Engineer: The site on Clostridium stage V sporulation protein G is mostly strands, with hydrophobic side chains lying among charged and polar ones. How does a nanobody cover the greasy parts while accommodating groups that would rather stay in water?

The target is: MEITNIKIIKNESILKNTNLKGFAAITIDGEFVVNGIRIIEGKRGIFLDFPSRKNKVGRYINVAFPISNEARKKIEDAVMKVYNDKKE

The starting nanobody is: QLQLVESGGGLVQPGGSLRLSCEASGFTLDNNWNQWYRQAPGKQRELVAFIFSGDGILYADSVKGRFTISRDNAKNTVYLQMNSLRPEDTAIYYCVTWLVTRRGSDDYWGKGTPVTVSS

Analyst: The interfaces are modelled and the effects on binding predicted from them, so neither is measured. Numbering runs sequentially along each chain, without an antibody scheme. Every change is in the binder, and each candidate is compared with the parent sequence, the best so far.

Engineer: Is Phe52→Arg, in CDR2, a help, a hindrance, or neither?

Analyst: A large hindrance to predicted binding. Phe52 rests against target Gly36, whose lack of a side chain lets a ring approach the backbone. The arginine candidate has no reliable pose, so I can only infer that a flexible, charged group suits this spot poorly.

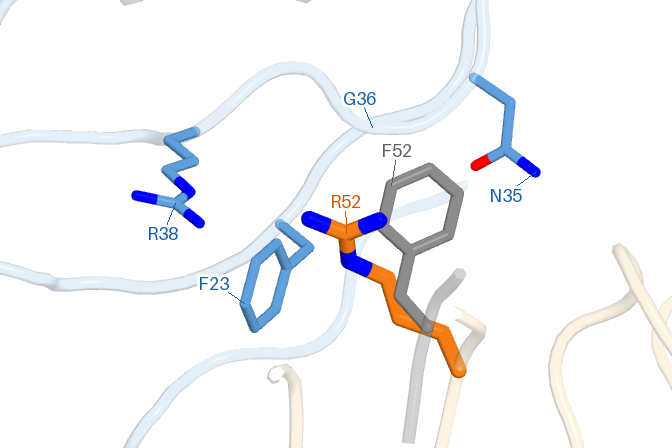
Phe52→Arg near target Asn35, Gly36 and Arg38, with the old side chain gray, the new one orange and target residues blue. Dashes in these pictures mark polar contacts in a single prediction; some don't hold up in repeat predictions, and the text doesn't count them.

Engineer: Which way does Trp33→Ile/Trp98→Gln/Asp107→Leu shift affinity?

Analyst: Sharply downward, in the prediction. In CDR1, Trp33 spans target Lys7, Ile8, Ile9, Phe23, Ala24 and Ala25 and hydrogen-bonds to Asn35. In CDR3, Trp98 covers target Lys7 and Ala25, while Asp107 pairs with that lysine's charge. Both rings and the charge go together, and the candidate cannot be placed confidently.

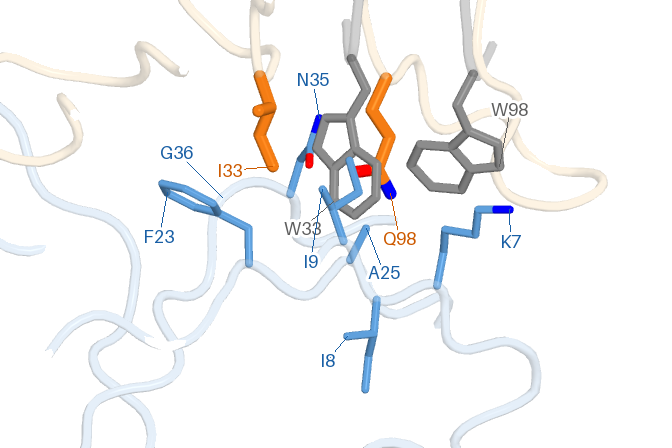
Trp33→Ile/Trp98→Gln beside target Lys7, Ile9, Phe23 and Ala25.

Engineer: Does Phe50→Val, in CDR2, reduce affinity?

Analyst: Yes, it is predicted to. Phe50 reaches target Ile9 and Phe23, whereas valine reaches only Ile9, and binder Phe52 also loses target Gly36. Valine is hydrophobic but apparently too short.

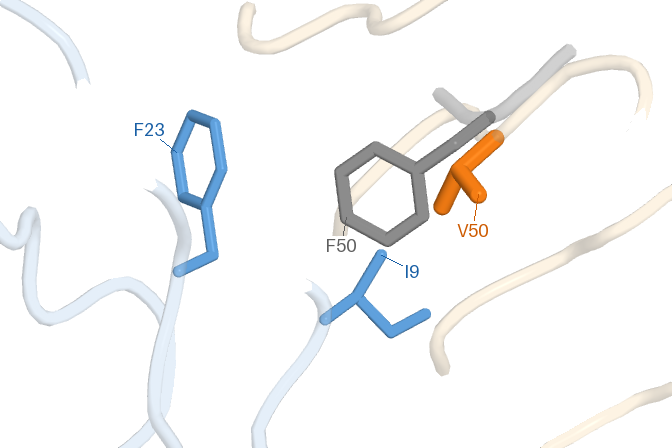
Phe50→Val with target Ile9 and Phe23.

Engineer: Is Asp55→Trp, also in CDR2, an improvement?

Analyst: No, a predicted regression. Aspartate forms a salt bridge with target Arg38. Tryptophan instead makes a backbone hydrogen bond there and lies against target Phe23, Gly36 and Pro51, while binder Asn31 loses its backbone bond to target Asn35. The added packing seemingly fails to repay the losses.

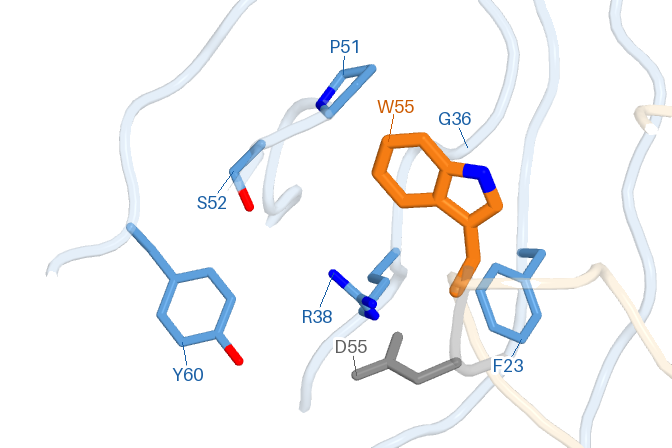
Asp55→Trp among target Phe23, Gly36, Arg38 and Pro51.

Engineer: Does Phe52→Met/Gly56→Glu/Leu58→Gln bind more tightly than the parent sequence?

Analyst: No, computed binding is far weaker. These CDR2 changes remove the ring on target Gly36, put an acid where glycine grazes target Phe23 and Arg38, and replace the leucine against target Asn11 and Phe23. Lost hydrophobic cover is plausible, but there is no dependable pose to show it.

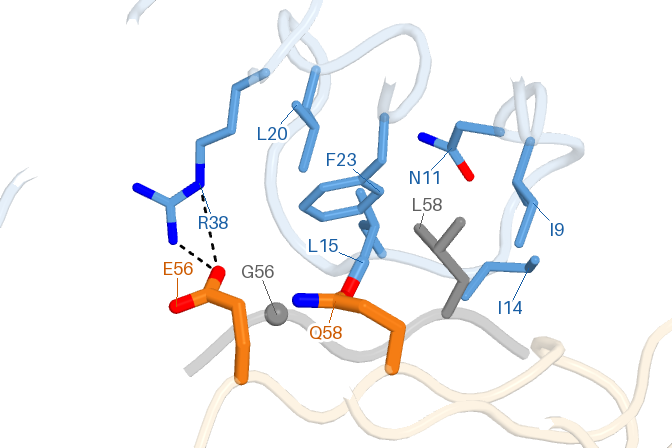
Gly56→Glu/Leu58→Gln near target Asn11, Phe23 and Arg38.

Engineer: Is Gly56→His going to bind worse?

Analyst: No, it is predicted to bind far better, and it becomes the parent sequence. Histidine lies against target Phe23, Gly36 and Arg38 and hydrogen-bonds to the Gly36 backbone. Its polar ring probably fills space that glycine leaves empty. Binder Leu47 and Leu58 also gain target Ile9, though binder Asn31 loses its bond to target Asn35.

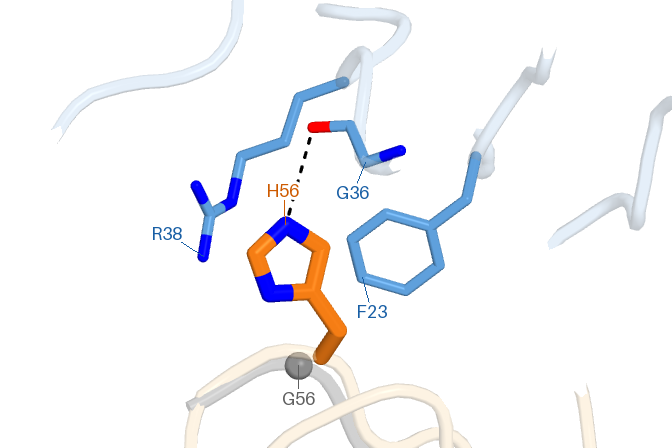
Gly56→His with target Phe23, Gly36 and Arg38.

Engineer: What is your verdict on Trp33→Glu/Phe50→Trp/Asp55→Ser?

Analyst: A major predicted hindrance, with no trustworthy pose. An acid replaces the ring on the hydrophobic patch, a bulkier ring must fit by target Ile9 and Phe23, and serine cannot form the salt bridge to target Arg38. Any of these could contribute.

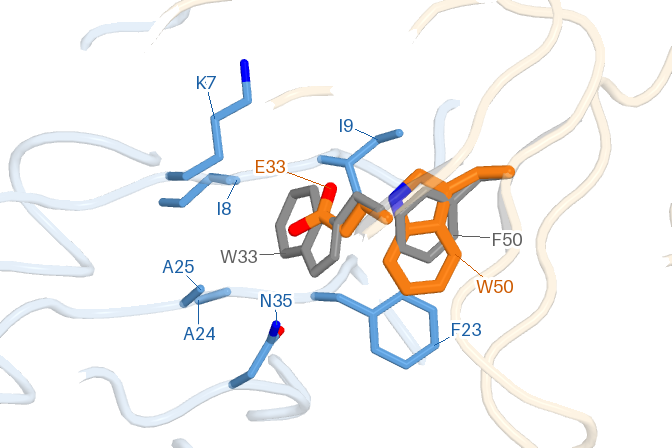
Trp33→Glu/Phe50→Trp laid onto the earlier design's pose, near target Ile9, Phe23 and Asn35.

Engineer: Where does Asp55→Arg/Leu99→Ile/Thr101→Ser move affinity?

Analyst: Upward, by prediction, and all three carry forward. Arg55 gives up the salt bridge and sits near the like charge of target Arg38, but hydrogen-bonds to target Ser52 and leans on Tyr60. Its reach may offset the repulsion. In CDR3, previously detached positions make glancing contact, Ile99 with target Lys7 and Ser101 with target Asn5, Thr27 and Val33. Binder Asn31 regains its bond and Trp98 loses target Ala25, among other shifts, so no single change earns the credit.

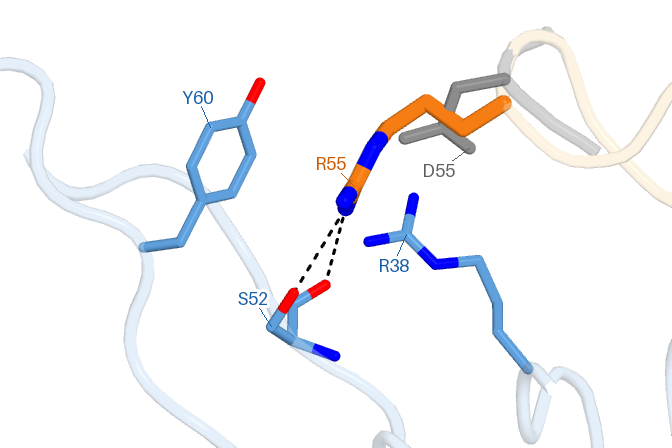
Asp55→Arg with target Arg38, Ser52 and Tyr60.

Engineer: Does Leu29→Phe/Val100→Pro/Ser101→Gly lower affinity?

Analyst: No, it raises predicted affinity and becomes the parent sequence. Pro100 meets target Val33, where valine meets Ala25. Binder Trp98 recovers target Ala25, and Ser105 gains backbone hydrogen bonds to target Asn5 and Lys7, although Arg55 loses one bond to target Ser52. Neither Phe29, in CDR1, nor Gly101 holds a steady contact. Proline's rigidity may help shape CDR3, but this candidate does not isolate it.

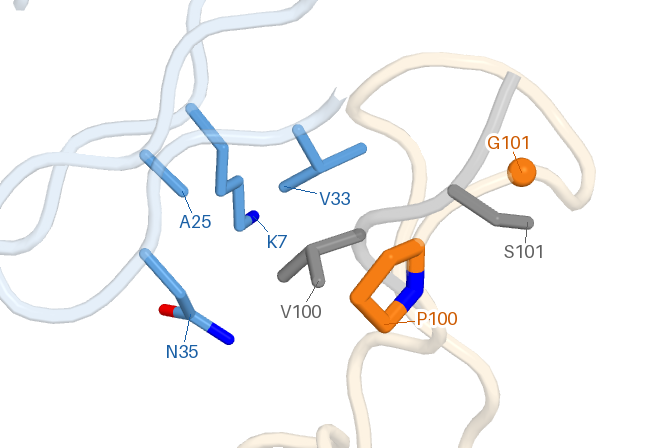
Val100→Pro/Ser101→Gly near target Lys7, Ala25 and Val33.

Engineer: Does Trp33→Phe improve binding?

Analyst: No, it is a modelled step back. Phenylalanine keeps only target Lys7 and Ile9 from tryptophan's broad footprint, and its ring cannot hydrogen-bond to target Asn35. Binder Leu47 and Leu58 also slip off target Ile9. Being aromatic seems insufficient here.

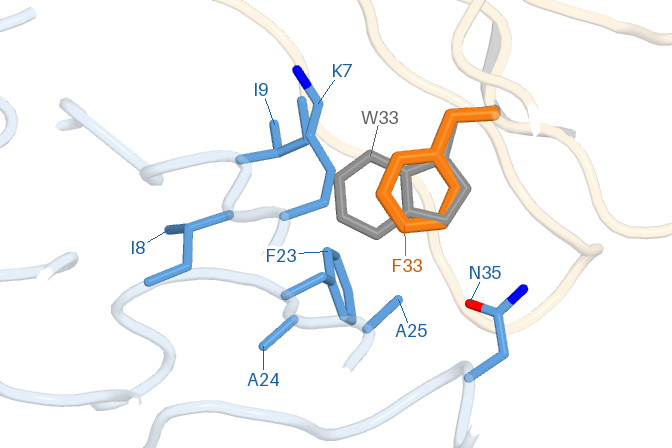
Trp33→Phe with target Lys7, Ile9, Phe23 and Asn35.

Engineer: Is Phe52→Ser a tighter binder?

Analyst: No, expected binding is weaker. Phe52 now covers target Asn35 and Gly36, while serine makes no lasting contact. Nearby, binder Arg55 loses its backbone bonds with target Arg38 and Ser52, suggesting that the ring also helps seat CDR2.

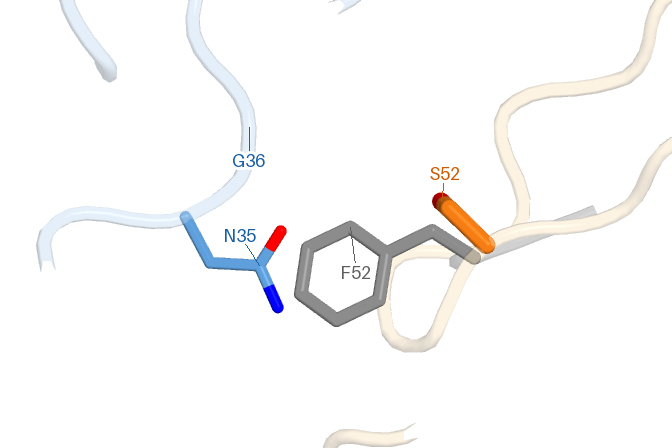
Phe52→Ser beside target Asn35 and Gly36.

Engineer: Will Pro100→Leu bind worse?

Analyst: Yes, far worse in the prediction. Both residues touch target Val33, but binder Ser105 loses its backbone bond to target Asn5. The contacts hardly explain so large a drop; proline's constraint on the loop may be what matters.

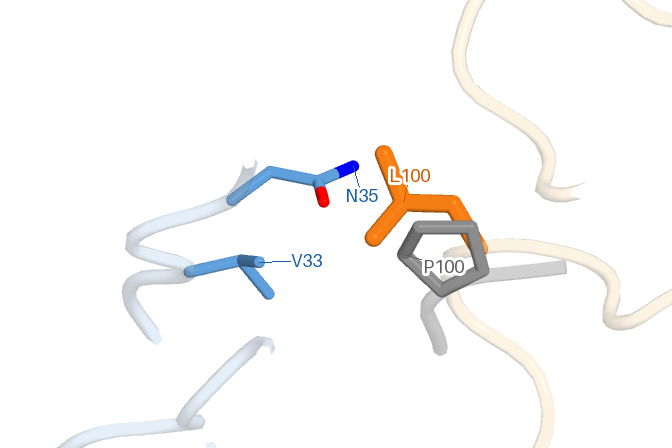
Pro100→Leu with target Val33 and Asn35.

Engineer: Does Leu58→Thr/Pro100→Ile/Gly104→Ile help or hinder?

Analyst: It greatly hinders predicted binding. Thr58 gains a hydrogen bond to target Asn11 but loses Ile9. Ile100 retains target Val33, while Ile104, in CDR3, loses glycine's faint touch on target Asn5. The backbone bond from binder Ser105 to that asparagine also goes. This fits a role for proline, though the other changes may share the blame.

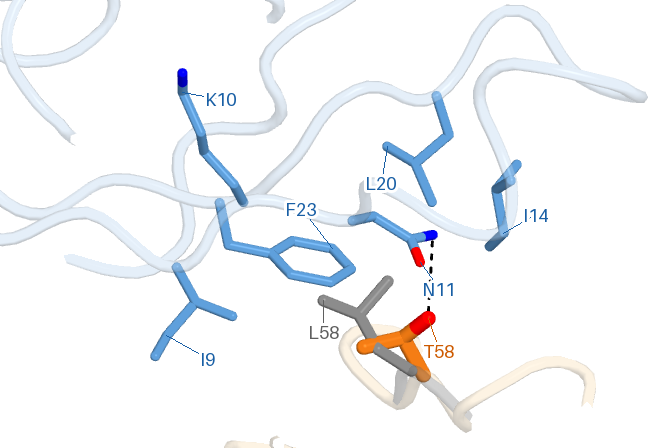
Leu58→Thr near target Ile9, Asn11 and Phe23.

Engineer: In which direction does Trp33→Met/Arg55→Gly/His56→Gly take affinity?

Analyst: Steeply down, as computed. Methionine only skims the patch that tryptophan covers, Gly55 abandons target Arg38, Ser52 and Tyr60, and Gly56 loses histidine's packing and its bond to target Gly36. The interface thins in three places at once.

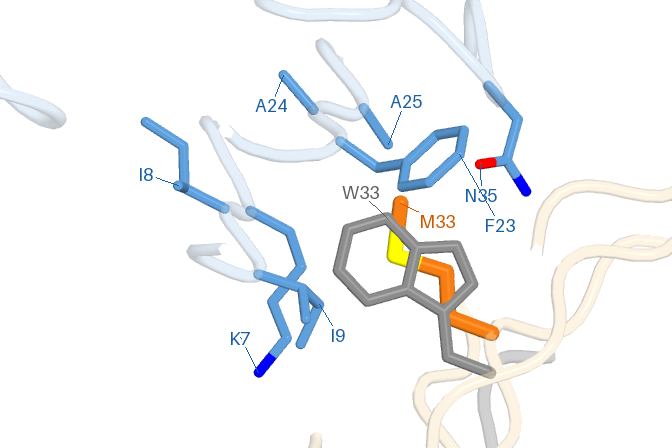
Trp33→Met with target Lys7, Ile9, Phe23 and Asn35.

Engineer: Does Phe52→Leu/Leu58→Val/Trp98→Phe cost affinity?

Analyst: Yes, predicted affinity falls. Leu52 merely brushes target Asn35 and Gly36, Val58 loses target Ile9, and Phe98 keeps target Lys7 but loses Ala25. Each replacement is hydrophobic but smaller, and new CDR3 hydrogen bonds to target Asn5 and Ile6 apparently do not compensate.

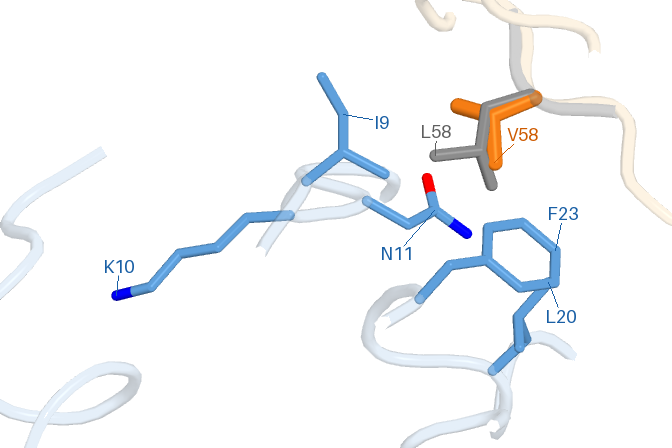
Leu58→Val beside target Ile9, Asn11 and Phe23.

Engineer: Is His56→Asp/Gly101→Thr/Arg102→Tyr an advance on the parent sequence?

Analyst: No, a predicted setback. Asp56 keeps target Phe23 and gains a salt bridge to Arg38, but loses both packing and hydrogen bonding with target Gly36. Binder positions 101 and 102 have no steady contact before or after, yet Ser105 loses its bond to target Asn5, so either loop could be responsible.

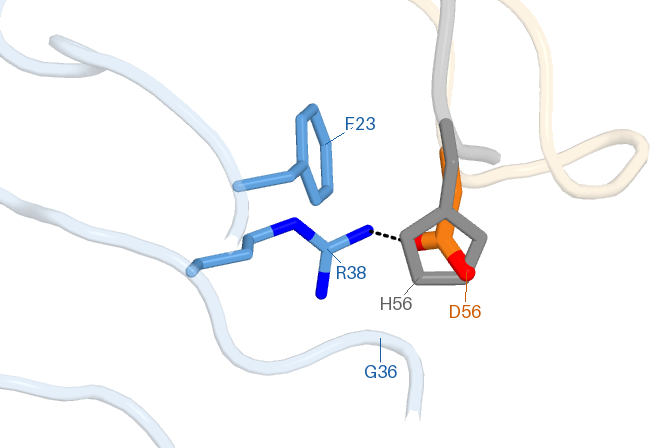
His56→Asp with target Phe23, Gly36 and Arg38.

Engineer: Does Phe50→Ile/Arg55→Phe/Trp98→Lys hold the target more tightly?

Analyst: No, predicted binding is much weaker, and the pose is uncertain. The ring on target Ile9 and Phe23 goes, as does the arginine reaching target Ser52, and a positive charge replaces the tryptophan beside target Lys7. Poorer packing and repulsion are both plausible.

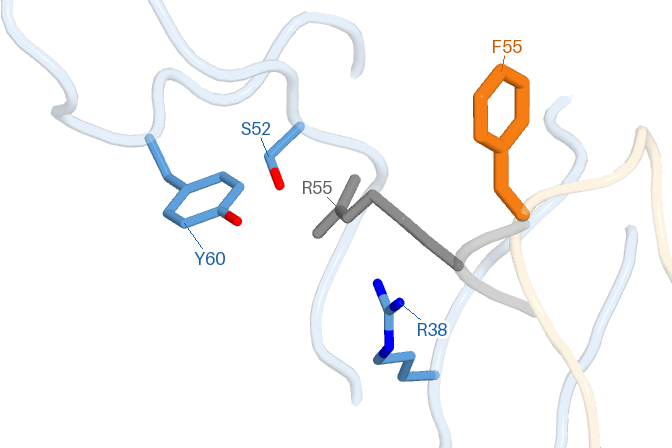
Arg55→Phe laid onto the earlier design's pose, with target Arg38, Ser52 and Tyr60.

Engineer: Which candidate is best overall?

Analyst: The one carrying Leu29→Phe/Asp55→Arg/Gly56→His/Leu99→Ile/Val100→Pro/Thr101→Gly. Its modelled interface is confident, and it is predicted to bind far better than the start.

Its sequence is: QLQLVESGGGLVQPGGSLRLSCEASGFTFDNNWNQWYRQAPGKQRELVAFIFSGRHILYADSVKGRFTISRDNAKNTVYLQMNSLRPEDTAIYYCVTWIPGRRGSDDYWGKGTPVTVSS

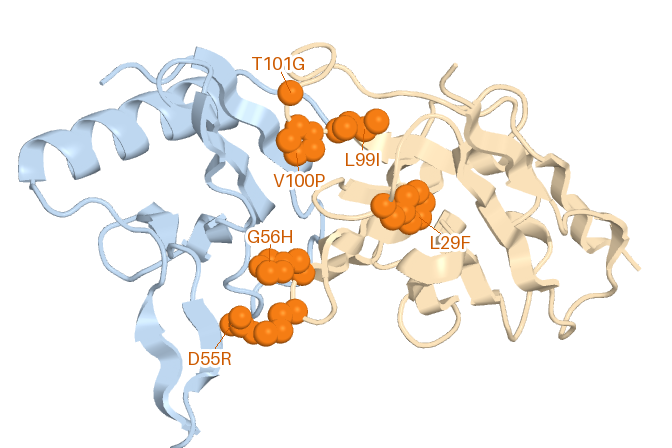
The whole final complex, with the target pale blue, the binder pale orange and side chains that differ from the start as orange spheres.

Engineer: What does this target want from a binder?

Analyst: The predictions favor broad cover over target Ile9, Phe23 and Ala25 and the adjoining Asn35 and Gly36. Single changes support binder Trp33 for its large face and hydrogen bond, Phe50 and Phe52 for their rings, His56 for packing combined with a backbone bond, and Pro100, probably for loop shape.

Less directly, they favor binder Leu58 reaching target Ile9, Trp98 and acidic Asp107 around target Lys7, and a long, polar Arg55 extending to target Ser52 and Tyr60. Framework Asp61 bonds to target Ser13 and Ile14, but no candidate varies it. The predictions argue against shrinking the central side chains, putting charges in place of the rings, or assuming that a new salt bridge or hydrogen bond will pay for lost packing.